Q: Which surface of the target, a DUF1694 domain-containing protein from Eubacteriales, does this nanobody cover?

Target: MSKSELEKALERGIYGAPELRREEIKKNLGCFRERVLKALTKKQILEPGTYKEILDAILDPRAKRLVITNDVQLSFAMDYINLAHKNKVEFTLVDGHDYSGDIGLVVVSDTAVDIENIFVTQGSS

Starting nanobody: DVQLVESGGGLVQPGGSLRLSCAASESIFSGNAMAWYRQGPGEQRELVAVIDTRGSTGYADSVKGRFTISRDNAKNMVYLLMSNLRPEDTAVYYCNRLSGDPWGQGTQVTVSS

Predicted complex (target, then binder):
Amino acid sequence: MSKSELEKALERGIYGAPELRREEIKKNLGCFRERVLKALTKKQILEPGTYKEILDAILDPRAKRLVITNDVQLSFAMDYINLAHKNKVEFTLVDGHDYSGDIGLVVVSDTAVDIENIFVTQGSS
Amino acid sequence: DVQLVESGGGLVQPGGSLRLSCAASESIFSGNAMAWYRQGPGEQRELVAVIDTRGSTGYADSVKGRFTISRDNAKNMVYLLMSNLRPEDTAVYYCNRLSGDPWGQGTQVTVSS
């Protein structure tokens, strides 16, 4: 069986370009994008109160980790962290210098969930 | 190998005060945000207060204005000053880093008239 254009396409599709994969991971606080249940930007974390969408994501049975950048003070995320602790969702603080983009918080699964829209819109609550 | 030792709990009347102390190993304390948790009878352990390495603090709504967390980085110590205590503050209090295992034995706080 010769190495076909189909095999080459599958390899590209399965693994993706390494540079694009690394950029996507850096934008998602070191997490695979397909495992992200929900995300907040750094700006959204600083807003008063909590986003219900994040609270609901932490309660999702698929949720395994809550990852937050140290670019924001933890005081702004207290309600999220406490709920994660109560639901045995592991909290991880990551160094913002190692990552890029506007995301400051993600709730992630240990398997692909393939959620199309991971962001919270400003007008939804 | 003992990594976390909480102390300072006791029996106190409502409205009273207590100061909890936590001695943490360097591996748990150094470079980490530290927190106090509590666990009441039949309840899950819940986050009460957090302090990061630079001294910025956060509190659960149920304790804001009554509790103060502090840390001494030179001694690897964390403290919780509890004021105006209420019966619902009755719990075993634990200190740890925010995403921690292992846990210490905790220190019992009982608020009763």

A: It covers a helix, a neighbouring strand and nearby loops. Its framework meets target Met78, Ile81, Asn82 and His85 on the helix, while CDR3 reaches strand residue Phe91. Numbering is sequential along each chain, not an antibody scheme. All structures and outcomes here are computed, not measured.

Q: Each step alters the best design so far. What does the nanobody substitution L98V do?

A: Predicted binding is improved, and Val98 is kept. This CDR3 residue rests against target Phe91 as leucine did, so less bulk may fit better. Nearby, nanobody Ser99 gains contact with target Glu90, while the framework loses a salt bridge to target Lys86 and a like-charge approach to Asp79.

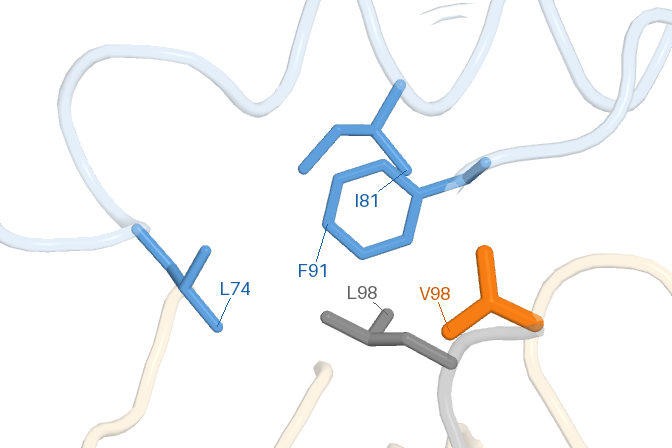
L98V beside target Leu74, Ile81 and Phe91, with the old side chain gray, the new orange and the target's residues blue. Only one of the repeated predictions is pictured each time, with dashes for its possible hydrogen bonds; the text follows the consensus of the predictions, so the two can differ.

Q: What about D52Y+S99Y?

A: Predicted binding is greatly reduced. Before, CDR2's Asp52 lies against target Leu93, and CDR3's Ser99 hydrogen-bonds to the target's Phe91 backbone. With the tyrosines, no reliable binding arrangement emerges; either ring might be too large.

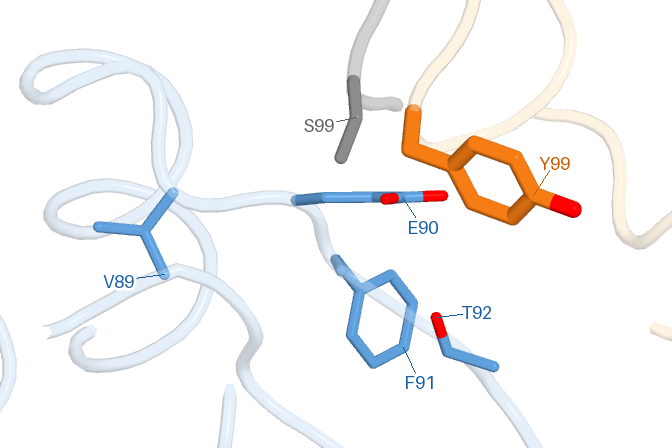
S99Y with target Val89, Glu90, Phe91 and Thr92.

Q: And Y59S?

A: Predicted binding is essentially unchanged, so Tyr59 stays. Either side chain at this CDR2 position only grazes target Met78, suggesting the ring contributes little.

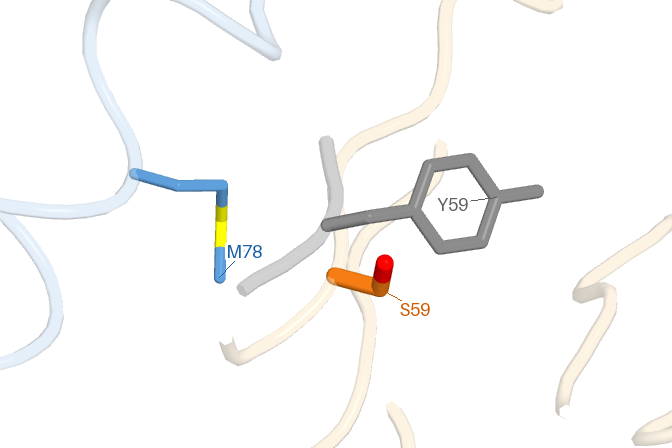
Y59S near target Met78.

Q: How does S56D+G100S fare?

A: The pair improves predicted binding and is carried forward. In CDR2, Ser56 only brushes target Gln73 and Leu74, whereas Asp56 nestles against Leu74 and hydrogen-bonds to its backbone. Aspartate often suits exposed backbone NH groups where a helix begins. In CDR3, Ser100 adds a faint contact with target Glu90, though Ser99 loses its bond to Phe91. This step cannot divide the credit.

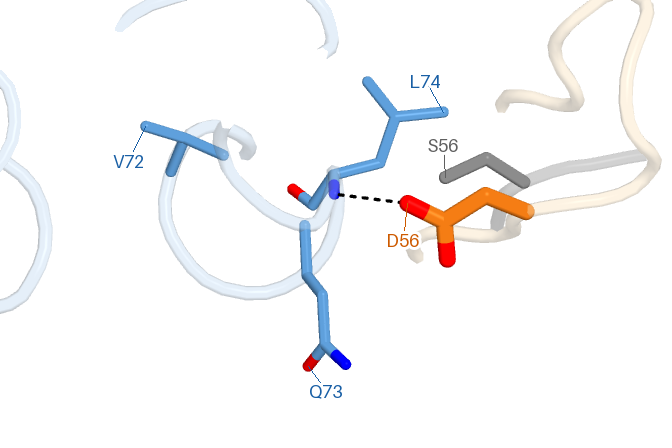
S56D beside target Val72, Gln73 and Leu74.

Q: What happens with D52S?

A: Predicted binding is reduced. Nanobody Asp52 sits against target Leu74 and Leu93, which serine hardly reaches, probably leaving a gap.

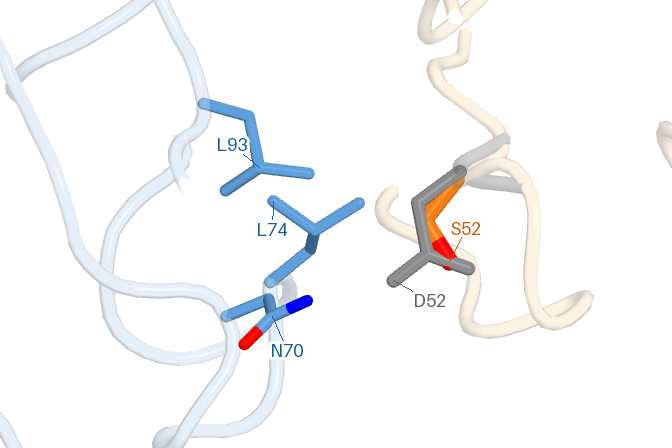
D52S among target Asn70, Leu74 and Leu93.

Q: And with S99R?

A: It reduces predicted binding. Nanobody Ser99 has no lasting contact at this point, while arginine forms a salt bridge with target Glu90 and a hydrogen bond to Thr92. However, framework Gln44 loses its bond to the target's Lys86 backbone. Accommodating the long side chain may cost more than its contacts return.

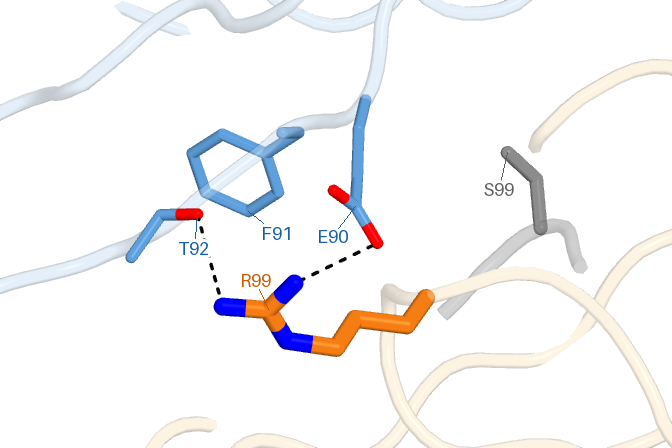
S99R with target Glu90, Phe91 and Thr92, the old binder laid onto the new pose.

Q: What comes of V50I+S99I?

A: Here predicted binding is reduced. CDR2's Val50 touches target Leu74 and Met78, and isoleucine extends to Phe91 too. Nanobody Ile99 gains contact with target Glu90. These additions don't explain the decline, though crowding is possible.

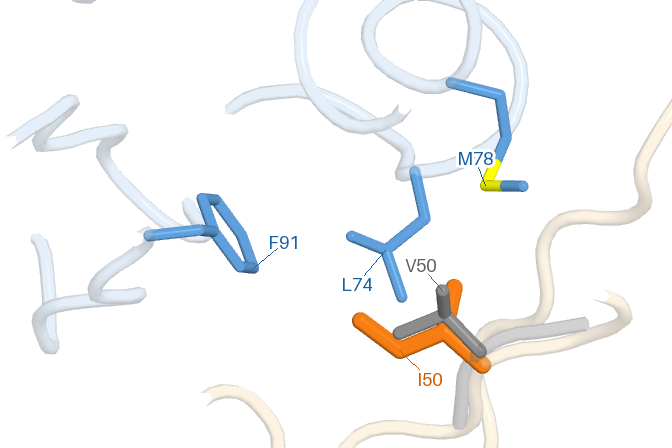
V50I among target Leu74, Met78 and Phe91.

Q: How about S30R+D56S?

A: The result is reduced predicted binding. CDR1 position 30 stays clear of the target either way. Ser56 gives up the backbone bond to target Leu74, and nanobody Arg54 loses its own to target Asn70. That points to the missing aspartate, without isolating it.

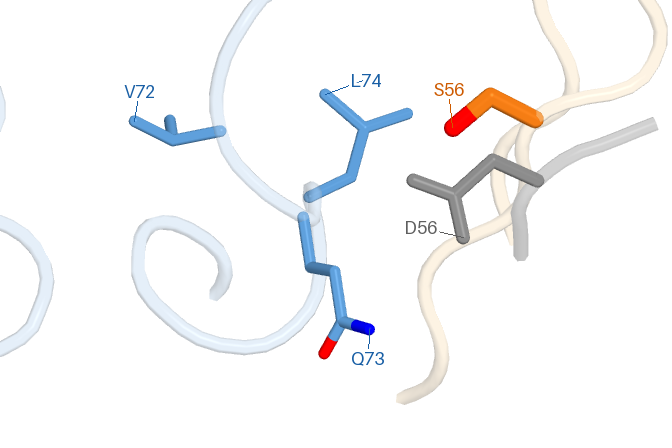
D56S beside target Val72, Gln73 and Leu74.

Q: What does R54K+V98I do?

A: Predicted binding is sharply reduced. Like arginine, CDR2's Lys54 lies against target Asn70 and bonds to its backbone; like valine, nanobody Ile98 meets target Phe91. The contacts leave the loss unexplained.

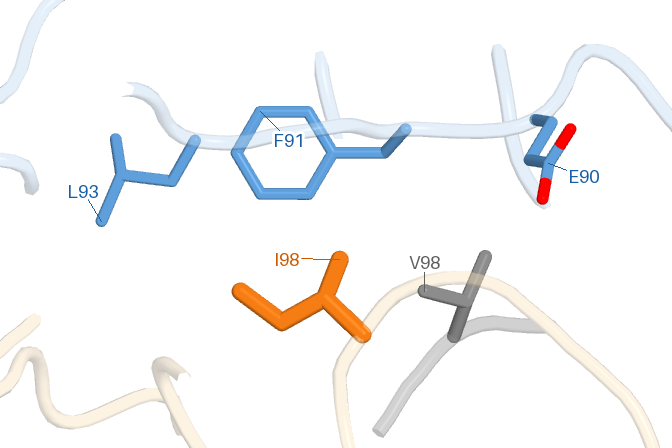
V98I near target Glu90, Phe91 and Leu93.

Q: And R54N+D56N?

A: Together they greatly reduce predicted binding. The nanobody's backbone bonds to target Asn70 and Leu74 vanish, leaving only glancing contacts, and framework Gln44 lets go of target Lys86. Asparagine probably lacks arginine's reach, and it has aspartate's shape without the charge.

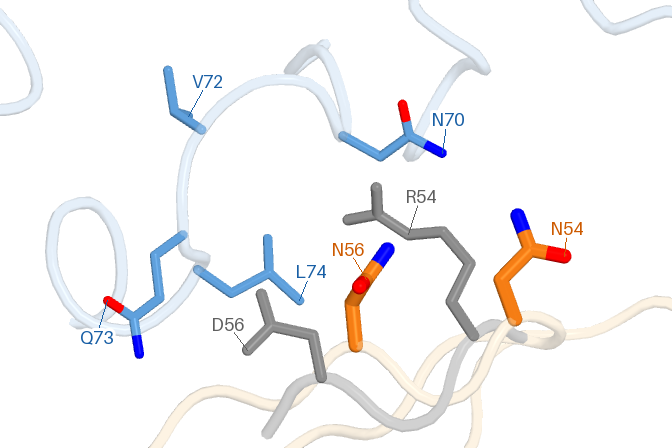
R54N+D56N with target Asn70, Val72, Gln73 and Leu74.

Q: What about R54N alone?

A: Predicted binding is reduced, though less severely. Nanobody Asn54 again only skims target Asn70, without the hydrogen bond. So Arg54 matters in its own right, and D56N seems to deepen the pair's loss.

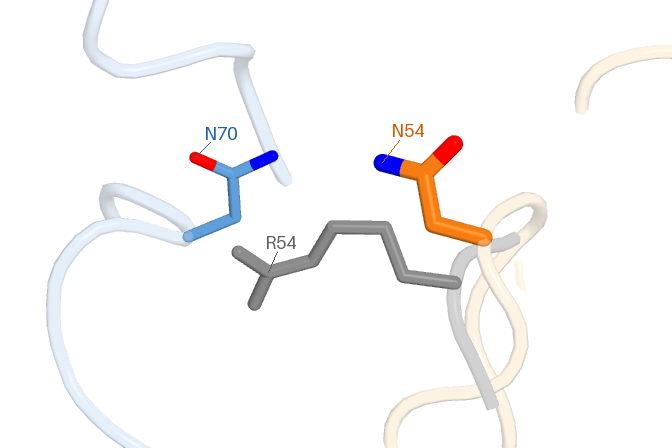
R54N beside target Asn70.

Q: What is the effect of D56K?

A: A large reduction in predicted binding. Nanobody Lys56 abandons target Leu74 and bonds to the Asn70 backbone, while Arg54 loses its hold there. Nanobody Tyr59 gains a backbone bond to target Ser75, but Gln44 loses its bond to target Lys86. Lysine cannot accept a hydrogen bond as aspartate does, and it may displace the similarly charged Arg54.

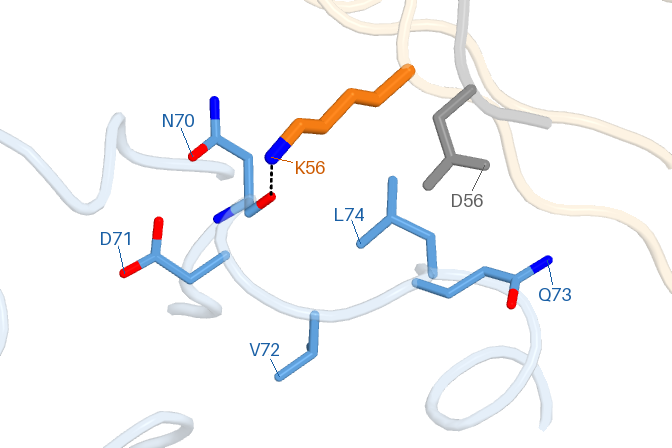
D56K along the target stretch from Asn70 to Leu74.

Q: How does V98G+S100K turn out?

A: Predicted binding is greatly improved, making this the best design so far. Valine's side-chain contact with target Phe91 gives way to a backbone-to-backbone hydrogen bond from Gly98, and nanobody Ser99 now leans on Phe91. Having no side chain may let CDR3 approach the strand more closely. Nanobody Lys100 settles against target Glu90, a complementary charge, although no salt bridge appears. Either substitution, or both, could drive the gain.

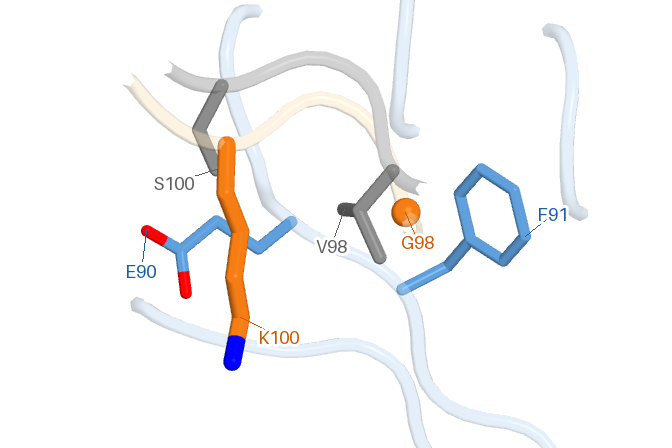
V98G+S100K beside target Glu90 and Phe91.

Q: What does D56Y+G98D give?

A: Much reduced predicted binding. Nanobody Tyr56 loses the bond to target Leu74, and Arg54 its bond to Asn70. Nanobody Asp98 touches target Phe91 but forfeits the backbone pairing and brings negative charge near Glu90. Added contacts with target Asn82 and His85 evidently don't compensate.

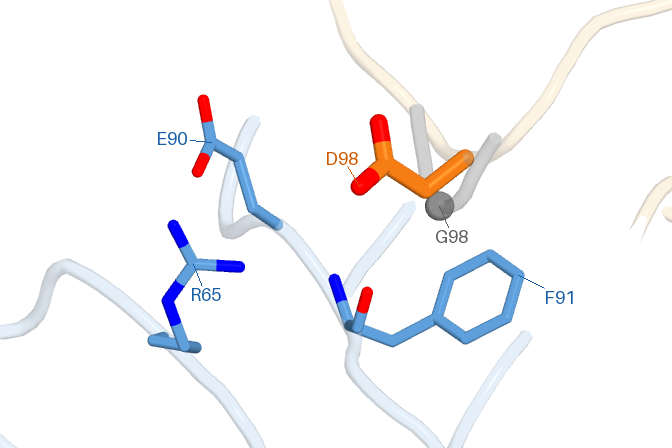
G98D with target Arg65, Glu90 and Phe91.

Q: And R54L+D56R?

A: Predicted binding is heavily reduced. Both CDR2 side chains that bond to the target's backbone at Asn70 and Leu74 are replaced. No trustworthy complex is predicted, so the new contacts are unknown.

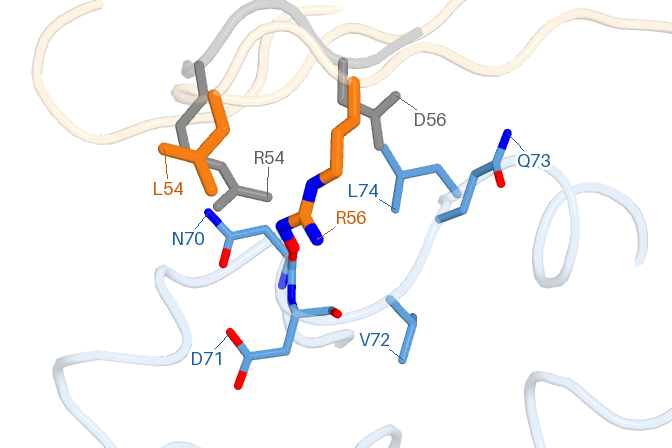
R54L+D56R along the target stretch from Asn70 to Leu74.

Q: What happens with R54S+G98D?

A: This pair reduces predicted binding substantially. Nanobody Ser54 loses touch with target Asn70, while Asp98 again trades the Phe91 backbone bond for side-chain contact and likely repulsion from target Glu90. Their separate costs are unknown.

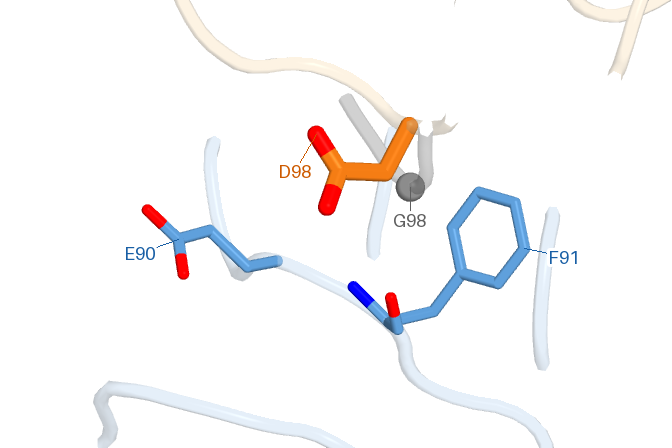
G98D beside target Glu90 and Phe91.

Q: How about D52E+Y59W?

A: Predicted binding is reduced by a wide margin. Nanobody position 52 lightly touches target Asn70, Leu74 and Leu93 before and after, as position 59 does Met78. Both side chains grow, but the contacts offer no explanation.

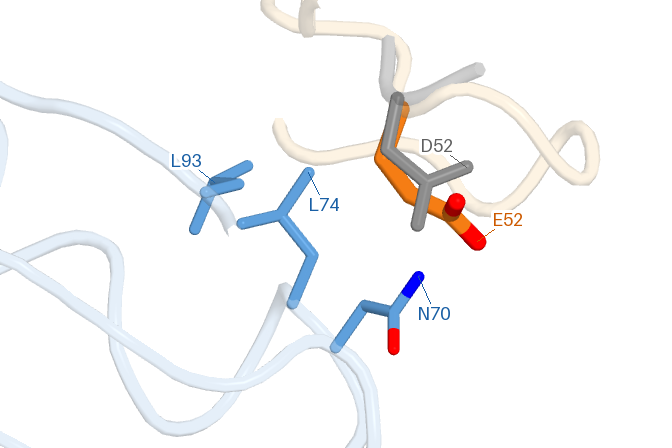
D52E among target Asn70, Leu74 and Leu93.

Q: Which design is best overall?

A: The one carrying S56D+L98G+G100K relative to the start, with greatly improved predicted binding and a confidently modelled interface.

Final nanobody: DVQLVESGGGLVQPGGSLRLSCAASESIFSGNAMAWYRQGPGEQRELVAVIDTRGDTGYADSVKGRFTISRDNAKNMVYLLMSNLRPEDTAVYYCNRGSKDPWGQGTQVTVSS

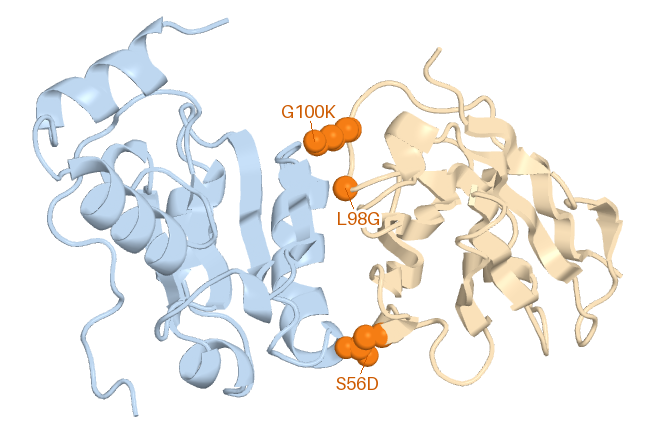
The final complex, target pale blue and nanobody pale orange, with side chains that differ from the start as orange spheres.

Q: What does this target want from a binder?

A: The predictions favor polar bonds to its backbone around a hydrophobic patch. In CDR2, they favor long, donating Arg54 at target Asn70 and short, negative Asp56 at Leu74. In CDR3, they favor Gly98 pairing with the target's Phe91 backbone, combined with small Ser99 and positive Lys100 by Glu90.

Between these loops and across the helix, nanobody Ala33 meets target Leu93, Val50 covers Leu74, Met78 and Phe91, and Leu47 covers Met78, Ile81 and Asn82. Nanobody Tyr37 and the Arg45 backbone hold target His85. Of these, only Val50 is varied, so the others' preferences remain open.

The predictions argue against shortening nanobody Arg54 or Asp52, reversing the charge at 56, or placing arginine at 99. On evidence from paired substitutions alone, they also disfavor negative charge at 98 and extra bulk at 50 or 52.